Student: The target is an XRE family transcriptional regulator from Pseudomonadota: MTTHAKPKATTKRMTPEEFKAEIQRRGWTYRALAERWDVSDNWISKIARNENRPLHWDDAVRGLPMVMK

The starting binder is an antibody Fv: VH: QVQLQQPGAELVKPGASVKLSCKASGYDFTDSIIHWVKQRPGRGLEWIGRIIVEEGNAKYNEKFKSKATLTVDKPSSTAYMQLSSLTSEDSAVYYCARRPFPPYPYFDYWGQGTTVTVSS VL: QAVVTQESALTTSPGETVTLTCRSSTGAVTEDNFANWVQEKPDHLFTGLIGGTTHRVPGVPARFSGSLIGNKAALTITGAQTEDEAIYFCALRSNSLTVFGGGTKLTVL

Where do they meet?

Tutor: Mainly along the target's Glu35 to Ser40, which runs from a helix into a loop, and at its helical residues Trp43, His56 and Trp57. Antibody residues take H: or L: for the heavy or light chain and are numbered sequentially along each; target residues have no prefix. All structures and outcomes here are computed, not measured, with each change judged from its predicted interface.

Student: What does H:Phe101Leu/L:Asn95His do? H:Phe101 in CDR-H3 rests against His56, and L:Asn95 in CDR-L3 hydrogen-bonds through its backbone to Glu35.

Tutor: Predicted affinity is about the same, so the starting design remains the current lead. The leucine touches Trp43, His56 and Trp57, and H:Arg99 gains a bond to Asp38's backbone, but L:His95 only grazes Glu35. These effects may cancel.

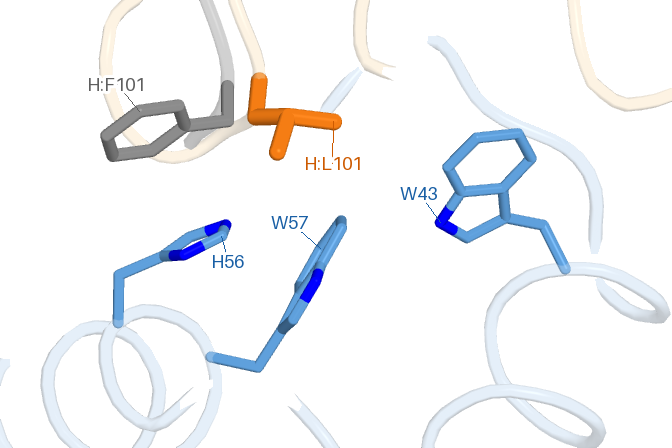
H:Phe101Leu is shown with the old side chain gray, the new one orange, and target residues Trp43, His56 and Trp57 blue. Only one of the repeated predictions is pictured each time, with dashes for its possible hydrogen bonds; the discussion ignores those that don't recur across predictions.

Student: H:Asp31 in CDR-H1 lies against His56 and hydrogen-bonds to it. What about H:Asp31Glu?

Tutor: The calculation has no real preference, and the change is dropped. The longer acid merely brushes Pro54 and His56, suggesting that this hydrogen bond contributes little here.

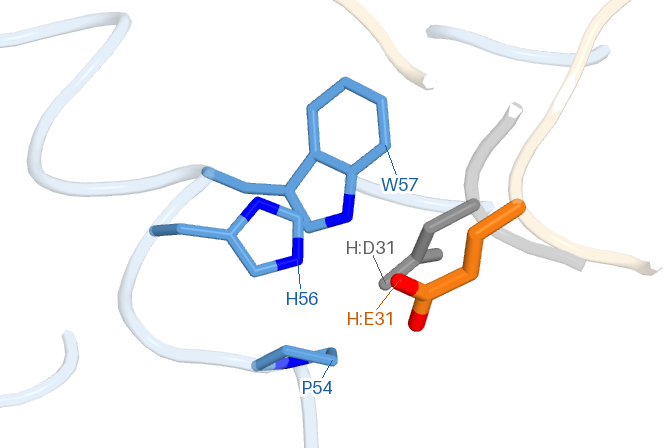
H:Asp31Glu appears beside the target's Pro54, His56 and Trp57.

Student: And H:Arg99Ile? That CDR-H3 arginine sits against Asp38, forms a salt bridge with it and bonds to Trp37's backbone.

Tutor: It is roughly level by the score, so the current lead stands. Isoleucine makes no lasting target contact. Perhaps the charge can be spared because H:Arg50 also pairs with Asp38.

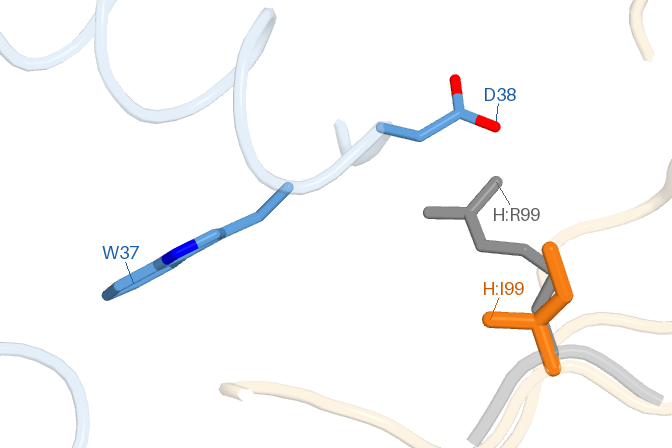
H:Arg99Ile is drawn with the target's Trp37 and Asp38.

Student: H:Arg50Tyr/H:Arg99Ser replaces both of those salt-bridge partners of Asp38. What follows?

Tutor: A predicted loss, and the pair is set aside. The antibody cannot be placed reliably, so its new contacts are unknown. The acidic loop probably needs a positive partner, though neither change is tested alone.

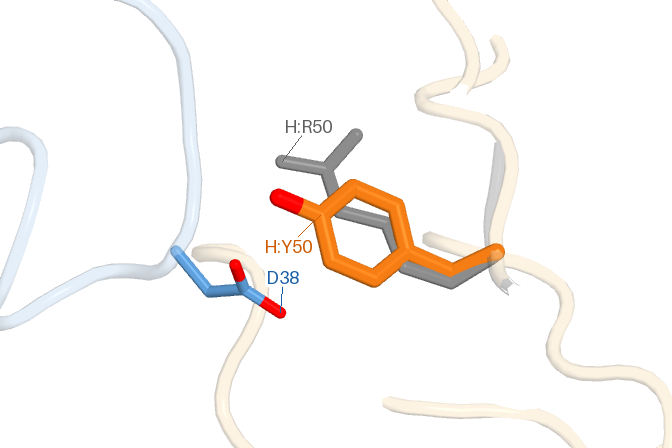
H:Arg50Tyr is overlaid on the earlier design's pose, near the target's Asp38.

Student: How does H:Glu55Ala/L:Ser96Gly fare? H:Glu55 in CDR-H2 leans on Trp43 and hydrogen-bonds to its backbone and to Ser40, while L:Ser96 bonds to Glu35 and Asp38.

Tutor: It is computed to be about neutral and is not kept. Those bonds disappear, but the antibody shifts, bringing H:Ile33 against Trp43 and H:Pro103 against Trp57. New nonpolar contact may offset the missing polar ones.

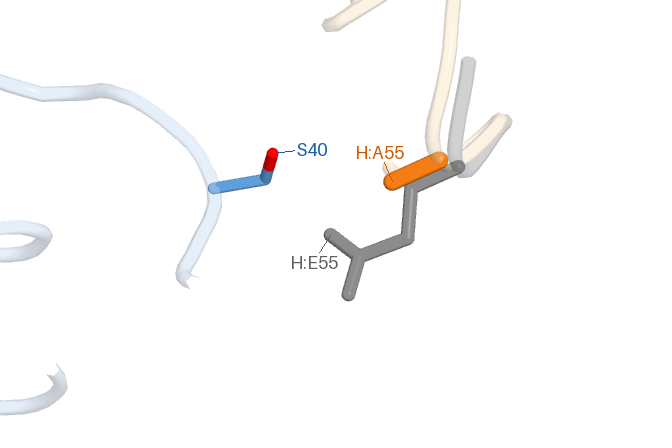
H:Glu55Ala is shown near the target's Ser40, with the old binder overlaid on the new pose.

Student: What about H:Arg50Tyr/H:Glu55Tyr, at the CDR-H2 residues that meet Asp38, Ser40 and Trp43?

Tutor: The calculation strongly disfavors it, leaving the current lead in place. No dependable pose emerges. Both designs containing H:Tyr50 lose ground, which casts suspicion on removing that arginine, although a bulky ring at H:55 could also interfere.

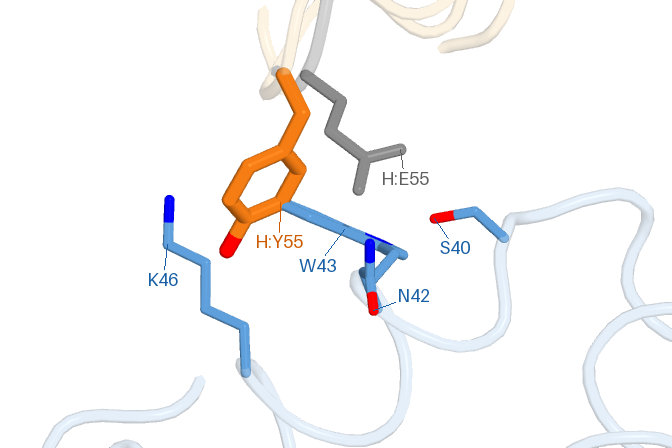
H:Glu55Tyr is overlaid on the earlier design's pose, beside the target's Ser40, Asn42, Trp43 and Lys46.

Student: Neighboring H:Glu54 lies against Trp43. What happens with H:Glu54Asp?

Tutor: Predicted affinity hardly moves, so glutamate stays. The shorter acid exchanges its Trp43 contact for a salt bridge with Lys46, apparently an even trade.

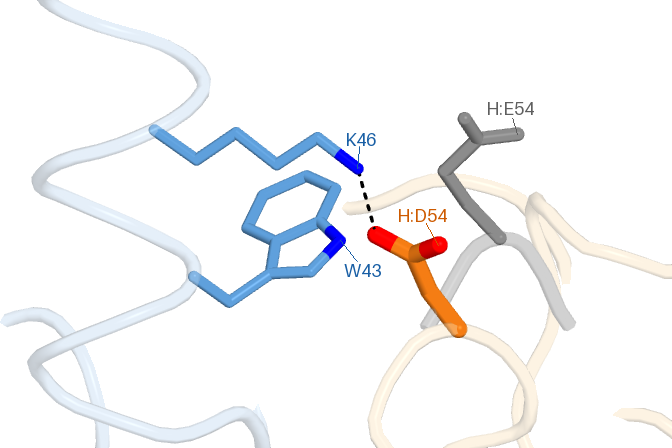
H:Glu54Asp appears with the target's Trp43 and Lys46.

Student: L:Asn33 in CDR-L1 has no persistent contact with the target. How does L:Asn33His compare?

Tutor: It brings a predicted gain and becomes the current lead. Histidine makes no persistent contact either. Elsewhere, H:Glu54 gains a salt bridge with Lys46, and L:Asn95 loses its bond to Glu35. The effect may be indirect; the contacts do not clearly explain it.

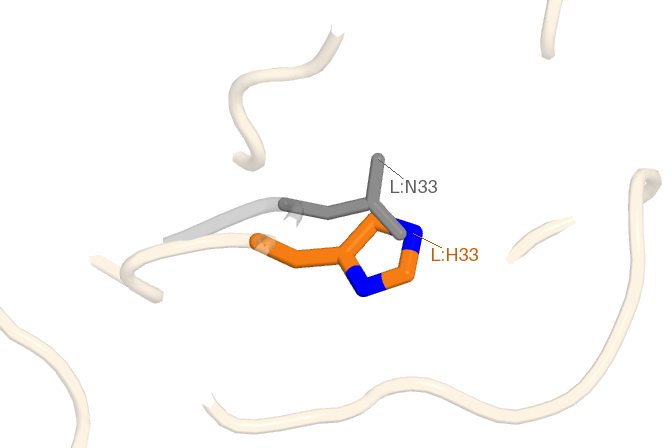
L:Asn33His is shown with no target residue near enough to draw.

Student: On that background, what does H:Asp31Glu/H:Gly56Asp do? H:Asp31 bonds to the target's His56, while H:Gly56 in CDR-H2 has no regular partner.

Tutor: This design is inferior by the score and is discarded. H:Glu31 only skims His56, and H:Asp56 finds no partner. Contacts also lapse between H:Ile52 and Trp43, H:Arg99 and Asp38, and H:Phe101 and His56. Since H:Asp31Glu alone is neutral in the starting design, replacing the flexible glycine may be what disturbs the fit.

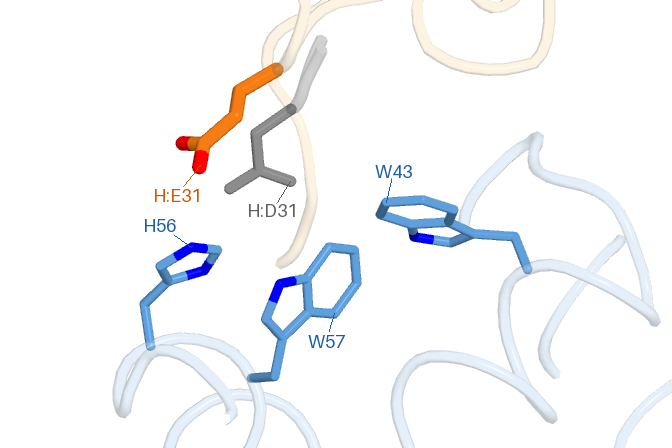
H:Asp31Glu is drawn beside the target's Trp43, His56 and Trp57.

Student: And H:Ile33Phe/H:Ile52Val? In the current lead, H:Ile33 in CDR-H1 touches Trp43, and H:Ile52 in CDR-H2 touches Val39, Ser40 and Trp43.

Tutor: Predicted affinity is much higher, making this the current lead. The pose shifts, with H:Phe33 lying against Asp38 and Val39 and the smaller valine just reaching them. H:Pro102 gains a backbone hydrogen bond to His56, and H:Pro103 settles against that residue, while H:Arg99 loses its bond to Trp37. Enlarging one side chain while trimming the other may seat CDR-H3 better, but the credit belongs to the pair.

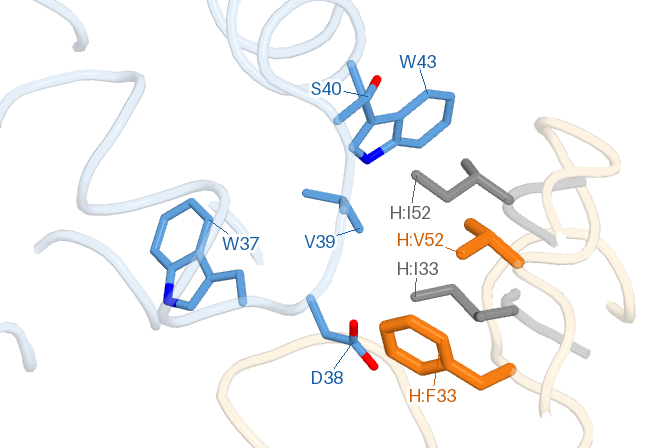
H:Ile33Phe/H:Ile52Val is shown with the target's Trp37, Asp38, Val39, Ser40 and Trp43.

Student: What comes of H:Phe101Leu/L:Thr98Trp? H:Phe101 now contacts Trp43, His56 and Trp57, whereas L:Thr98 in CDR-L3 has no stable target contact.

Tutor: The pair is computed to be favorable and joins the current lead. Leucine keeps Trp43 and His56, and the new tryptophan has no stable contact either. H:Lys59 gains a salt bridge with Asp38, H:Val52 reaches Trp43, and L:Arg93 bonds to Glu35's backbone, while H:Asp31 releases His56 and L:Ser96 its bond to Asp38. These adjustments may explain the gain, which cannot be assigned to either change alone.

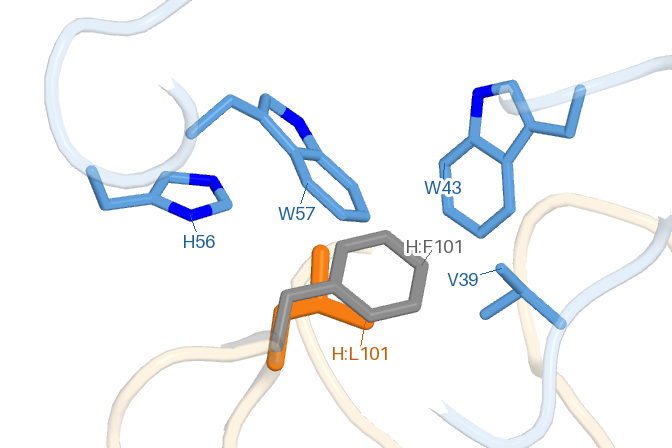
H:Phe101Leu appears among the target's Val39, Trp43, His56 and Trp57.

Student: How about H:Arg50Gln/H:Pro103Tyr? H:Arg50 holds Asp38 by a salt bridge and a bond to its backbone, and H:Pro103 in CDR-H3 rests on His56 and Ala60.

Tutor: There is a large predicted loss, so neither is retained. Glutamine scarcely reaches Asp38, the tyrosine meets Pro7 instead, and both H:Leu101's contact and H:Pro102's bond with His56 vanish. Lost charge pairing and a disturbed CDR-H3 could each contribute.

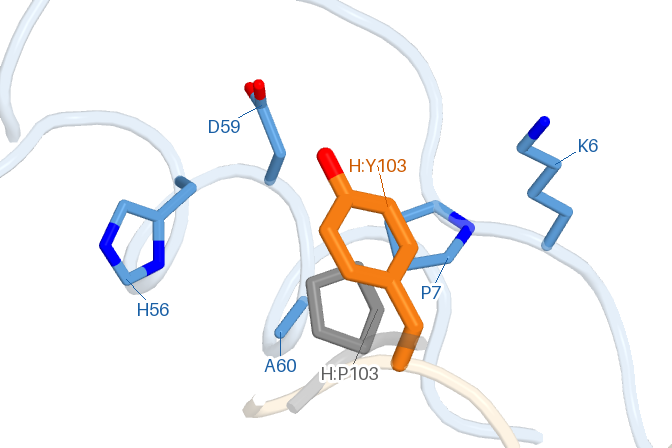
H:Pro103Tyr is drawn with the target's Lys6, Pro7, His56, Asp59 and Ala60.

Student: H:Asp31Glu/H:Pro103Ala changes that same proline on His56 and Ala60, plus an aspartate now without a steady partner. What is the result?

Tutor: Predicted affinity is lower, and the current lead holds. H:Glu31 hydrogen-bonds to His56 and Trp57, and the alanine touches Trp37 and Ala60. However, H:Pro102 loses its bond to His56, H:Leu101 leaves Trp43, and L:Ser96 loses a bond to Glu35. The new contacts seem insufficient to compensate.

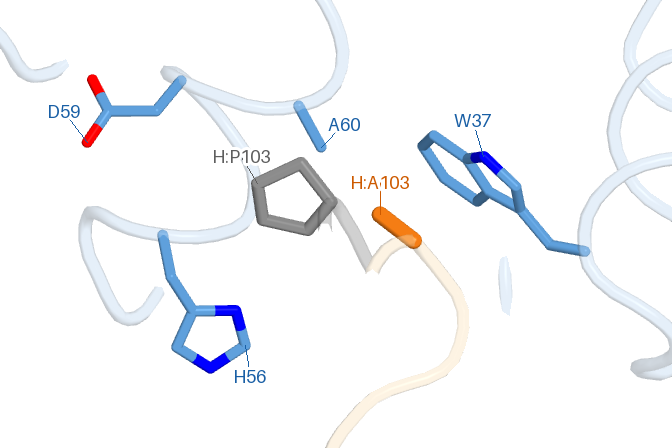
H:Pro103Ala is shown beside the target's Trp37, His56, Asp59 and Ala60.

Student: What does H:Pro103Ala do by itself, at that contact with His56 and Ala60?

Tutor: It is far inferior to the current lead by the score and is rejected. Alanine touches only Trp37, the pose shifts, and the same contacts disappear elsewhere. Proline's rigid ring probably shapes the loop for His56. The milder loss with H:Glu31 present suggests that its hydrogen bonds partly cushion the damage.

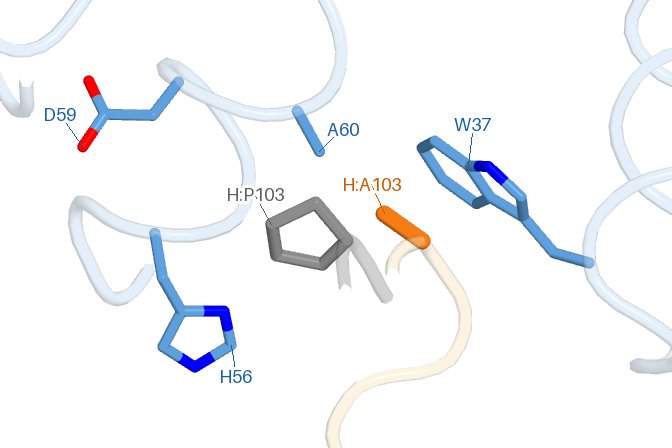
H:Pro103Ala appears with the target's Trp37, His56, Asp59 and Ala60.

Student: And H:Leu101Gly/L:Ser96Thr? The leucine sits against Trp43 and His56, and the serine bonds to Glu35 through both backbone and side chain.

Tutor: That is computed to be highly unfavorable and is not adopted. Glycine hardly meets His56, threonine only grazes Glu35 and Asp38, and H:Glu55 loses its bond to Ser40's backbone, although H:Asp31 regains His56. Stripping nonpolar cover from the target's rings is a plausible cause, but the threonine may share the blame.

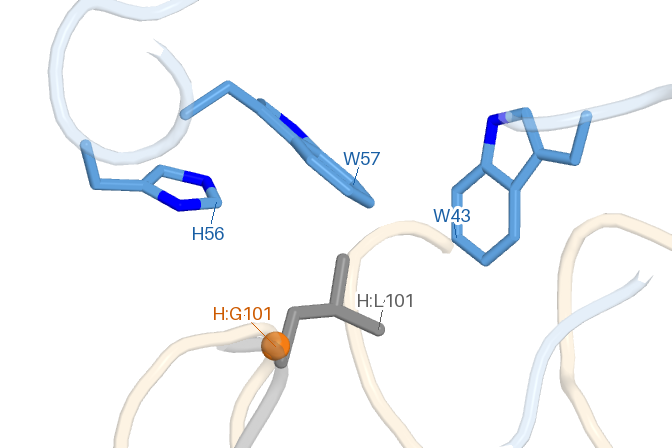
H:Leu101Gly is drawn beside the target's Trp43, His56 and Trp57.

Student: Which design is best overall?

Tutor: The one carrying H:Ile33Phe/H:Ile52Val/H:Phe101Leu/L:Asn33His/L:Thr98Trp. Its predicted affinity is much higher than the starting design's, and its interface is modelled with confidence.

Its sequence is: VH: QVQLQQPGAELVKPGASVKLSCKASGYDFTDSFIHWVKQRPGRGLEWIGRIVVEEGNAKYNEKFKSKATLTVDKPSSTAYMQLSSLTSEDSAVYYCARRPLPPYPYFDYWGQGTTVTVSS VL: QAVVTQESALTTSPGETVTLTCRSSTGAVTEDHFANWVQEKPDHLFTGLIGGTTHRVPGVPARFSGSLIGNKAALTITGAQTEDEAIYFCALRSNSLWVFGGGTKLTVL

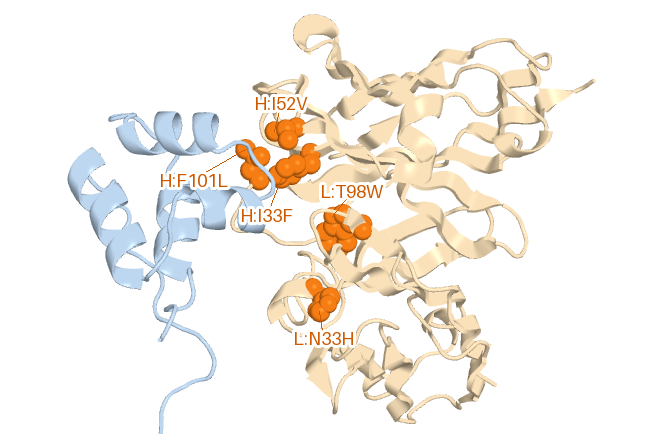
The whole final complex shows the target in pale blue, the binder in pale orange, and side chains that differ from the start as orange spheres.

Student: So what does this target want from a binder?

Tutor: The predictions favor positive charge around Asp38, supplied by H:Arg50, H:Lys59, H:Arg99 and L:Arg93. They also favor an aromatic H:Phe33 against Asp38 and Val39, paired with a small H:Val52. The patch of Trp37, Trp43, His56, Trp57 and Ala60 suits nonpolar side chains: leucine or phenylalanine at H:101, followed by H:Pro102 and H:Pro103. Polar H:Glu55 and L:Ser96 bond to Ser40 and Glu35, though the starting design tolerates losing both, and L:Phe34 rests against Arg36.

The clearest thing to avoid is replacing H:Pro103. Every design lacking H:Arg50 is also disfavored, as are those with glycine at H:101 or aspartate at H:56, although each of these comes with a second change.